Designing a minibinder for a bacterial JAB domain-containing protein

Target sequence: MRVYLSENAFIDLLLSSAEVYKRECLGFLLGYKLEDRFIIEHAFSFQTAYRKHKGVVSFDRSHKKIDPILERLDRIQIIGDFHSHTQFGTMKGLPFPSPEDIEGMAADHIYLIVAINNNKKTMSWAENRDSTVSGSVGDFFFKISAYFLNGSSSVRKAKIHCPFPPGF

Starting binder sequence: MTQEEAEAFLARIEISIKEIRKRAKKENDLELQKKILELHLQIARRYLKKKGFEKELDELLEKQGFKFDENGKLIFTKPFN

Predicted complex (target, then binder):
């Protein structure tokens, strides 16, 4: 399984996660599911969309609710969700789904994790051999990973391609 | 990126600055909020530079009391809080 992460979606993931760094950022992914890949065109955090309330709005991963703007975008769909794992004290934000994350996964959806940690070294942006995208902005290191359920309902890592990070 | 798209992106950044300032007044960890703001603006700057709109961001930041130094660190030209 491959994930094609658009430039806009990449920037949305970084900005949304950075804005609430100390807290978990949660949102949904818009794009297309093909037989062998996901194409992620946009990422929208719930804090950005529903910022009128304190805290994070819960999201139903069944995706049965359709935003009116999505009804006008005839071909684009909610294809999954994302959230961030941030460093808390000495505990690193890990690029892996928790047991609770796995329980909420649905078939035919893609799930992104944005891990953010303070890092003394500046690292170039890259598509990695471990199927992630990672790099530094300022004093922070970002690692983006993607997960899906295979035909046996086992959690698998998808390979991320992003044409933006190599030049970022 | 069109001029209209850049203006929409800059408006989003301005809203985020406002929300971070509001959070900084409510929470007692001012240094964390400054780091969050710096990170957020470093991402935005890198993106808008690639798109050819870095000057427009710099103008927005100047009005808000911020600028970047030669090392990419955020400098406060007005009191943040």
């Amino acid at each position: 399984m491959r994930v094609y992460l658009s430039e806009n979606a990449f920037i949305d993931l970084l900005l949304s996660s950075a804005e609430v760094y100390k807290r978990e950022c949660l949102g949904f992914l818009l794009g297309y599911k093909l037989e062998d890949r996901f194409i992620i065109e946009h990422a929208f955090s719930f804090q950005t969309a529903y910022r009128k309330h304190k805290g994070v709005v819960s999201f139903d991963r069944s995706h049965k609710k359709i935003d009116p703007i999505l009804e006008r975008l005839d071909r684009i769909q909610i294809i999954g969700d994302f959230h961030s794992h941030t460093q808390f004290g000495t505990m690193k934000g890990l690029p892996f789904p928790s047991p609770e994350d796995i329980e909420g996964m649905a078939a035919d959806h893609i799930y992104l994790i944005v891990a953010i940690n303070n890092n003394k070294k500046t690292m170039s942006w890259a598509e990695n051999r471990d199927s992630t995208v990672s790099g530094s902005v300022g004093d922070f290191f970002f690692k983006i990973s993607a997960y899906f359920l295979n035909g046996s309902s086992s959690v698998r890592k998808a390979k991320i391609h992003c044409p933006f990070p190599p030049g970022f | 990126m069109t001029q209209e798209e850049a203006e929409a992106f800059l408006a989003r950044i301005e809203i985020s600055i406002k929300e971070i300032r509001k959070r900084a007044k409510k929470e007692n960890d001012l240094e964390l909020q400054k780091k969050i703001l710096e990170l957020h603006l470093q991402i935005a700057r890198r993106y808008l530079k690639k798109k050819g709109f870095e000057k427009e961001l710099d103008e927005l930041l100047e009005k808000q009391g911020f600028k970047f130094d030669e090392n990419g660190k955020l400098i406060f030209t007005k009191p943040f809080n």

The site on the target includes a helical stretch from Glu7 to Glu19, the loop after it, a hydrophobic patch around Val137, and the tail ending at Phe168. The 81-residue binder meets it mainly with two helices. All structures and binding outcomes here are computed rather than measured. Each mutant is made from the baseline, the best binder so far, and compared with it.

1. In the starting binder, Arg12 forms a salt bridge with target Asp12 and rests on Leu15. Binder Arg46 hydrogen-bonds to the backbone of target Ser136 and lies against Val137 and Phe168. If we swap in R12K/R46K, does the predicted hold change? Result: Yes, it is predicted to hold better, and this mutant becomes the baseline. Lys12 keeps the salt bridge, Lys46 bonds to the target's Phe168 backbone instead, and binder Tyr47 gains a hydrogen bond to target Glu7. The slimmer lysines may fit better, though neither can be credited alone.

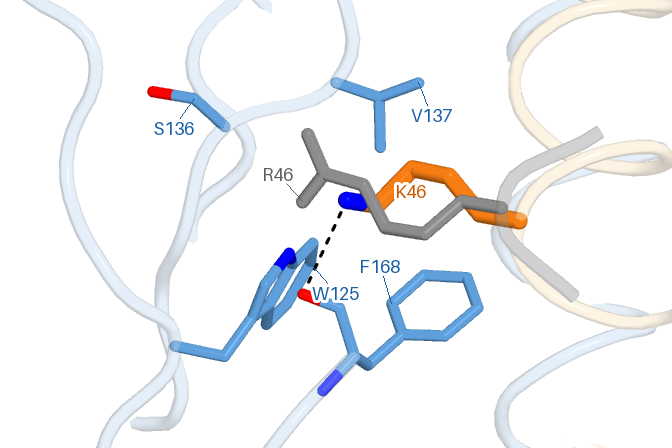
R46K near target Ser136, Val137 and Phe168, with the old side chain gray, the new one orange and target residues blue. Here and below, any dashes link polar atoms that lie close in one sampled model; the text goes by what most predictions agree on, which may be fewer bonds.

2. Binder Arg23 hydrogen-bonds to the backbone of target Glu19, close to the target's own Arg23. Could R23F boost predicted affinity? Result: No, predicted binding drops sharply. Phe23 finds no steady partner, and the binder docks differently. The hydrogen bond, which a phenyl ring cannot make, may matter more than relieving the charge repulsion.

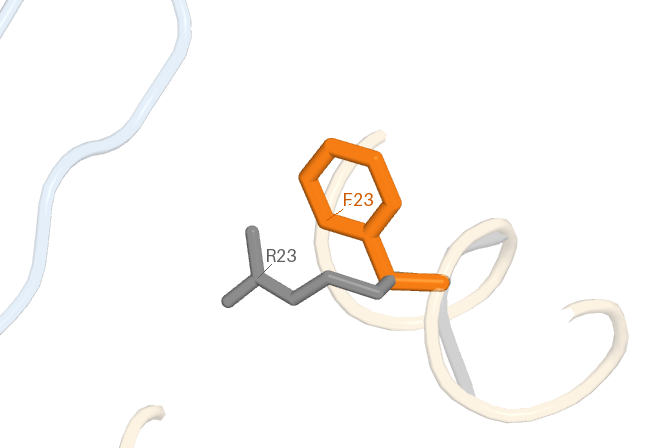
R23F with the two binders superimposed and no target residue near enough to draw.

3. Binder Lys51, on the second helix, pairs with target Glu7. Determine whether K51S retains, exceeds or falls short of the baseline's predicted binding. Result: It falls short. Ser51 makes no lasting contact, and binder His40 comes off target Glu19. Serine is probably too short to offer anything in place of the salt bridge.

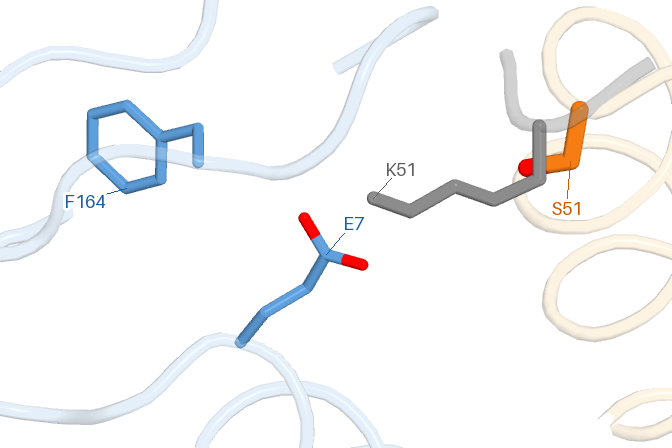
K51S near target Glu7 and Phe164.

4. On the binder's first helix, Ala11 has no steady contact and Lys12 pairs with target Asp12. Is A11S/K12Y a predicted upgrade? Result: No, more of a sidegrade, so the baseline stays. Ser11 is also free of the target, while Tyr12 only grazes target Leu15, Glu19, Thr48 and Arg51. The Asp12 salt bridge appears dispensable in this setting.

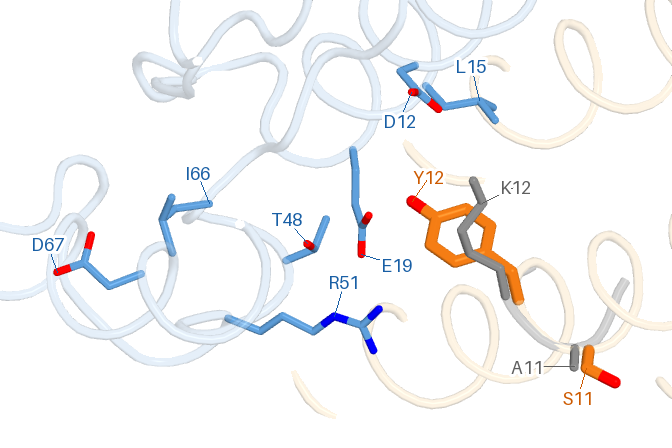
A11S/K12Y near target Asp12, Leu15, Glu19, Thr48 and Arg51.

5. Binder Ala8 makes no steady contact, whereas Leu39 nestles among target Ala18, Val137, Phe140 and Phe142. With A8V/L39I swapped in, does the modelled hold differ? Result: Yes, it is predicted to be much weaker. Val8 gains nothing, Ile39 keeps only Ala18 and Phe140, and binder Lys12 loses its salt bridge. Isoleucine branches nearer the backbone and may fill this pocket poorly, although Val8 could share the blame.

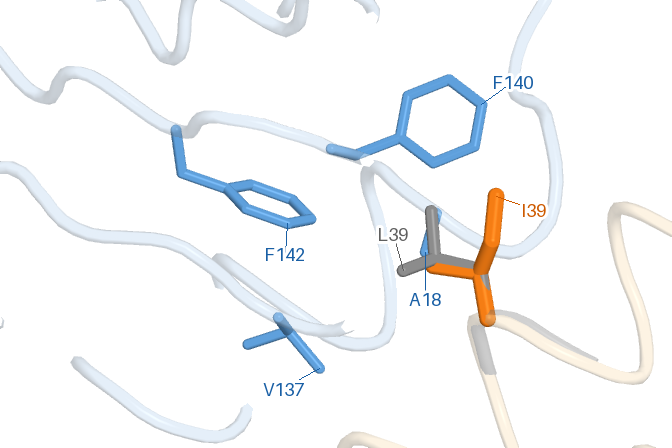
L39I among target Ala18, Val137, Phe140 and Phe142.

6. Binder Ile43 sits on target Leu14, Leu15 and Val137, while Lys46 touches target Val137 and bonds to the Phe168 backbone. Could I43L/K46R raise predicted affinity? Result: No, it likely reduces binding greatly. Leu43 keeps isoleucine's partners and adds Phe168, Arg46 returns to Ser136, and binder Tyr47 trades target Glu7 for Asn8. Leucine's shape may shift the helix, but the contacts do not fully explain so large a drop.

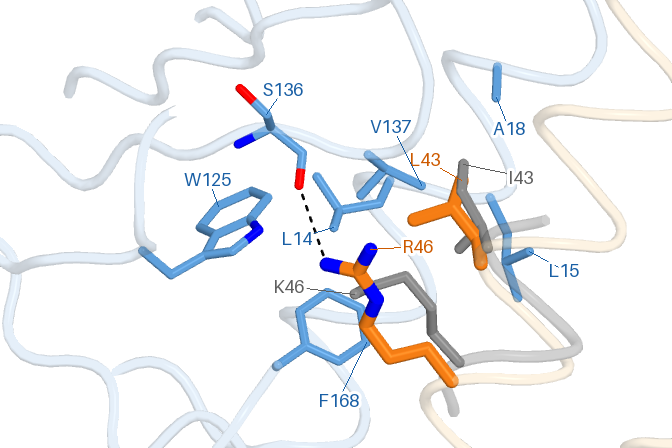
I43L/K46R near target Leu14, Leu15, Ser136, Val137 and Phe168.

7. Neither Ala8 nor Ile15 of the binder steadily touches the target. Determine whether A8V/I15F matches, beats or trails the baseline in predicted binding. Result: It trails. The larger side chains still make no steady contact, and binder Ile13 slips off target Leu15. Extra bulk may disturb the first helix, but the cause is unclear.

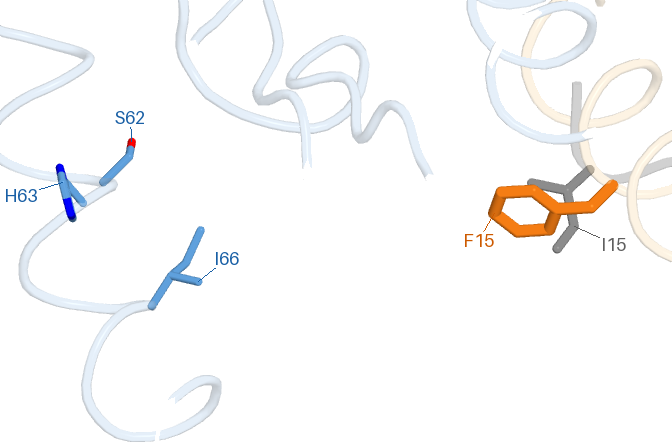
I15F with target Ser62, His63 and Ile66.

8. Binder Leu32 leans on target Lys22, and Ile43 covers target Leu14, Leu15 and Val137. Is L32W/I43Y a predicted upgrade? Result: No, a large downgrade. No reliable docking arrangement emerges, so new contacts cannot be assigned. Either bulky ring could be responsible, though a polar-tipped tyrosine seems ill suited to the hydrophobic center.

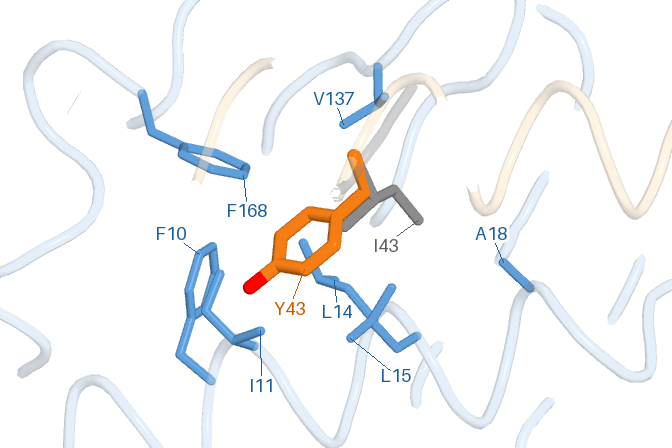
I43Y overlaid on the baseline's pose, near target Ile11, Leu14, Leu15 and Val137.

9. Binder Gln42 brushes target Val137 and Gly138, and Lys50 lies along target Phe164, bonding to the backbone there and at Pro166. If we swap in Q42H/K50R, does the predicted grip change? Result: Yes, it is predicted to loosen greatly. His42 meets Val137 and Arg50 rests on Pro166, but the backbone bonds vanish, as does the salt bridge from binder Lys73 to target Asp139. These polar losses may outweigh the new packing.

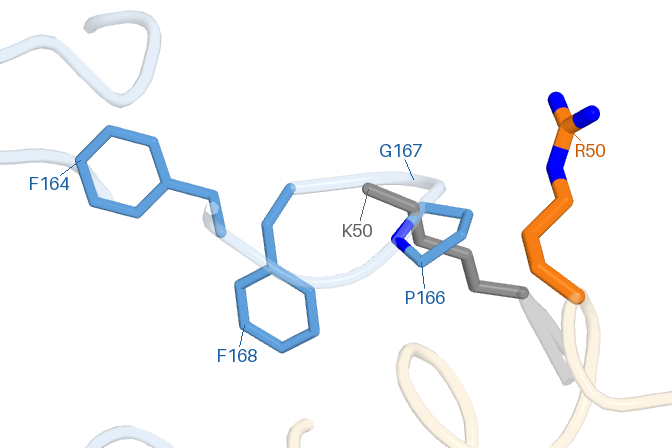
K50R near target Phe164, Pro166, Gly167 and Phe168.

10. Binder Ile43 contacts target Leu14, Leu15 and Val137, while Tyr47 lies against target Glu7, Ile11 and Phe164 and hydrogen-bonds to Glu7. Could I43V/Y47F boost predicted affinity? Result: No, predicted binding falls steeply. Val43 keeps the same neighbors with less bulk. Phe47 touches target Glu7, Ile11 and Pro165 but lacks the bonding hydroxyl. Looser packing, the missing bond or both may be responsible.

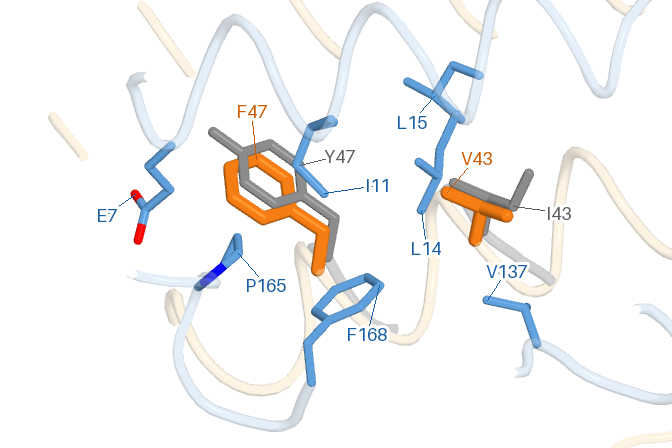
I43V/Y47F near target Glu7, Ile11, Leu14, Leu15 and Val137.

11. Binder His40 rests against target Leu15 and Glu19. Determine whether H40Y retains, exceeds or falls short of the baseline's predicted binding. Result: It exceeds it and becomes the baseline. Tyr40 has the same partners, so its larger ring probably covers the leucine and the glutamate's carbon chain more fully.

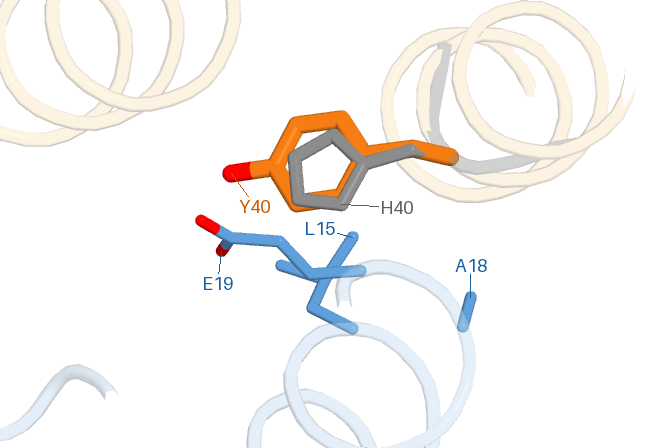
H40Y beside target Leu15, Ala18 and Glu19.

12. Binder Ala44, one helical turn along, just reaches target Leu15. Is A44Y a predicted upgrade? Result: No, a downgrade. Tyr44 settles against Leu15, but binder Phe9 loses target Ile11 and Leu15, and binder Lys12 parts from target Asp12. The new ring seems to crowd out the first helix.

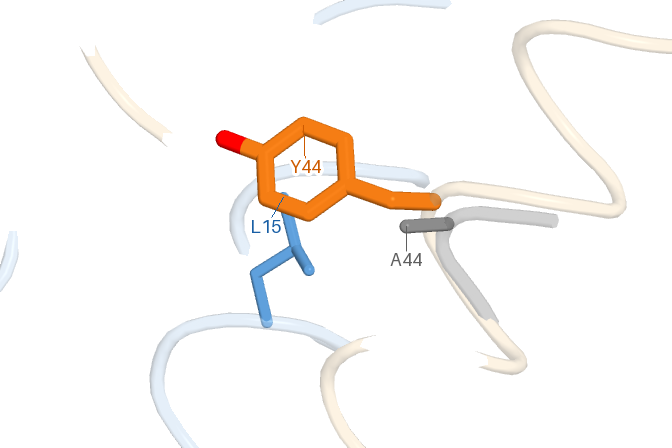
A44Y beside target Leu15.

13. Binder Gln33, on the second helix, and Phe66, on a strand, have no steady target contacts. With Q33E/F66M swapped in, does the modelled hold differ? Result: Yes, it is predicted to hold better, making this the new baseline. Glu33 forms a salt bridge with target Lys22, which also gains binder Glu27 and Ile36 as partners despite the like-charged binder Arg23 nearby. Charge pairing is the likely benefit, although Met66, still clear of the target, could help indirectly.

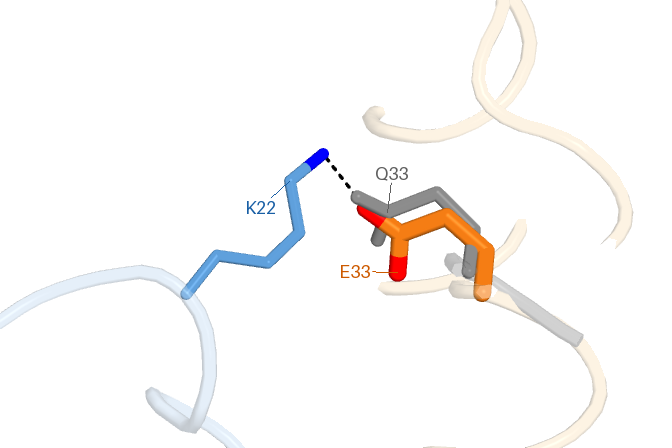
Q33E beside target Lys22.

14. Binder Lys46 now bonds to the backbone of target Gly167 and touches Phe168, while Lys51 pairs with target Glu7. Could K46R/K51Q raise predicted affinity? Result: No, binding likely stays level, and the baseline stands. Arg46 adds a bond to the target's Ser136 backbone, Gln51 only skims target Pro166, and binder Tyr47 leaves Glu7. Gains may offset losses, and neither Lys46 nor the Glu7 contacts appear indispensable.

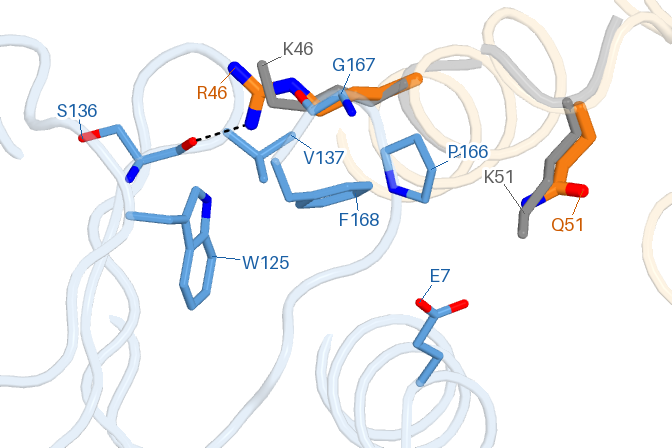
K46R/K51Q near target Glu7, Ser136, Pro166, Gly167 and Phe168.

15. Binder Tyr40 covers target Leu15 and Glu19. Determine whether Y40N matches, beats or trails the baseline in predicted binding. Result: It trails. Asn40 touches target Ala18 and Glu19 but loses Leu15, supporting the idea that this surface favors a large ring over a small polar group.

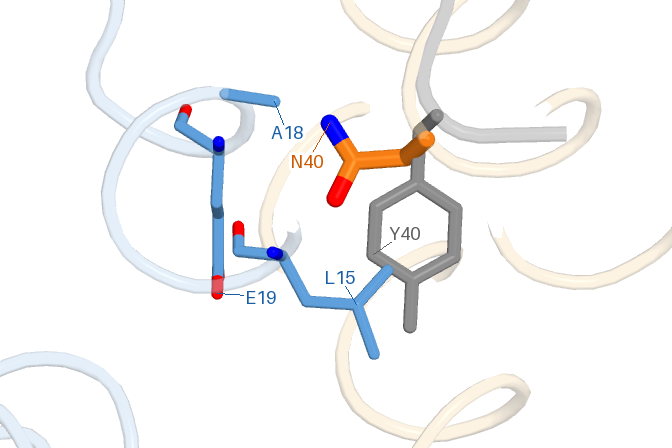
Y40N beside target Leu15, Ala18 and Glu19.

16. Binder Leu32 lies against target Lys22, and Glu33 pairs with its charge. Is L32Y/E33Q a predicted upgrade? Result: No, a severe downgrade. Both new residues touch target Tyr21, and Tyr32 keeps Lys22, but binder Glu27, Gln33 and Ile36 no longer engage that lysine. Earlier baselines tolerated Gln33, so the bulky Tyr32 may add to the cost of losing the charge.

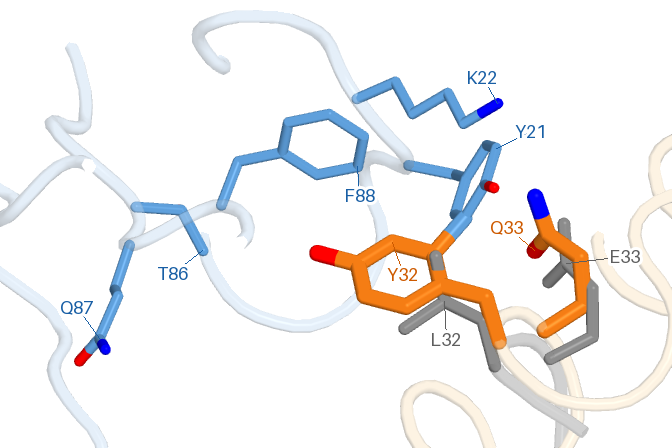
L32Y/E33Q near target Tyr21, Lys22 and Phe88.

17. Binder Ile36 lies against target Glu19, Tyr21 and Lys22, and Tyr47 bonds to target Glu7 while touching Ile11 and Pro165. If we swap in I36D/Y47F, does the predicted hold change? Result: Yes, it is predicted to weaken drastically, and no trustworthy bound structure is obtained. Aspartate would replace hydrophobic packing with a negative charge beside Glu19, and phenylalanine lacks the hydroxyl, but their effects cannot be separated.

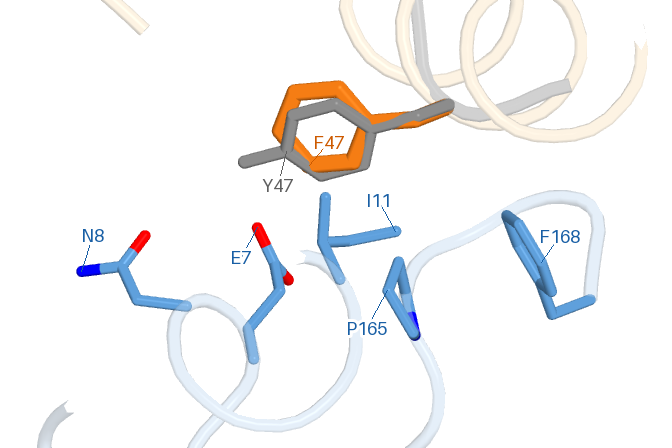
Y47F overlaid on the baseline's pose, near target Glu7, Asn8, Ile11 and Pro165.

18. Binder Tyr40 rests on target Leu15 and Glu19, and Tyr47 spans target Glu7, Ile11 and Pro165. Could Y40F/Y47G boost predicted affinity? Result: No, it likely reduces binding substantially. Phe40 keeps its partners, but Gly47 scarcely reaches target Ile11 and Phe168, and binder Lys51 loses target Glu7. Glycine, which leaves a gap and tends to destabilize helices, is the likelier cause, though it is not tested alone.

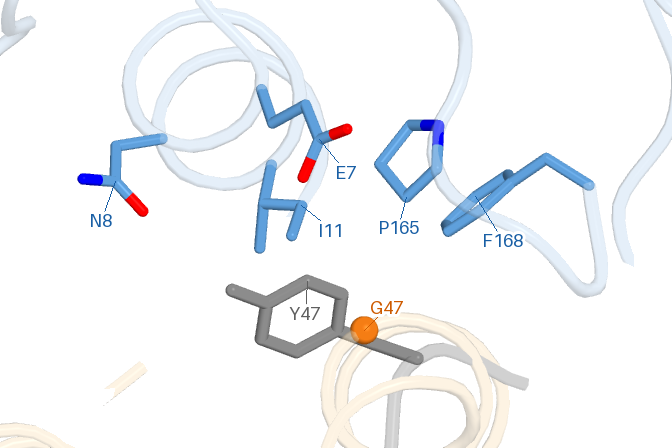
Y47G near target Glu7, Ile11, Pro165 and Phe168.

The best design is mutant 13, which carries R12K/Q33E/H40Y/R46K/F66M. It is predicted to bind far better than the starting binder, with a confidently modelled interface.

Final binder sequence: MTQEEAEAFLAKIEISIKEIRKRAKKENDLELEKKILELYLQIARKYLKKKGFEKELDELLEKQGMKFDENGKLIFTKPFN

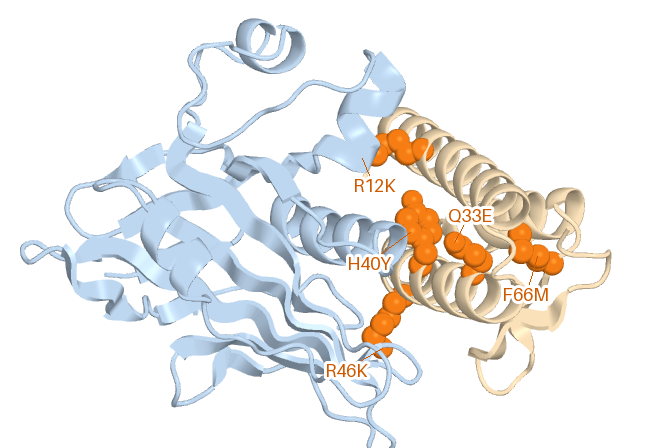
The final complex, with the target pale blue, the binder pale orange and the changed side chains as orange spheres.

For this target, the predictions favor a second helix with closely fitted hydrophobic residues: Leu39 in the pocket by target Phe140, Ile43 on target Leu14, Leu15 and Val137, and Leu32 and Ile36 against the Lys22 loop. They favor tyrosine at binder position 40, over target Leu15, and at 47, by target Glu7 and Ile11. Around this core, they favor acidic side chains such as binder Glu33 facing target Lys22, binder Arg23 bonding to the target's Glu19 backbone, and long basic side chains at 46 and 50 along the target's tail. Binder positions 12 and 51 allow some variation.

The predictions argue against aromatic rings at binder positions 23 and 44, and against small polar residues at 40 and 51. Bulk at 32, charge at 36, reshaping 39 or 43, and replacing Tyr47 or Lys50 also look risky, although that evidence comes only from paired changes.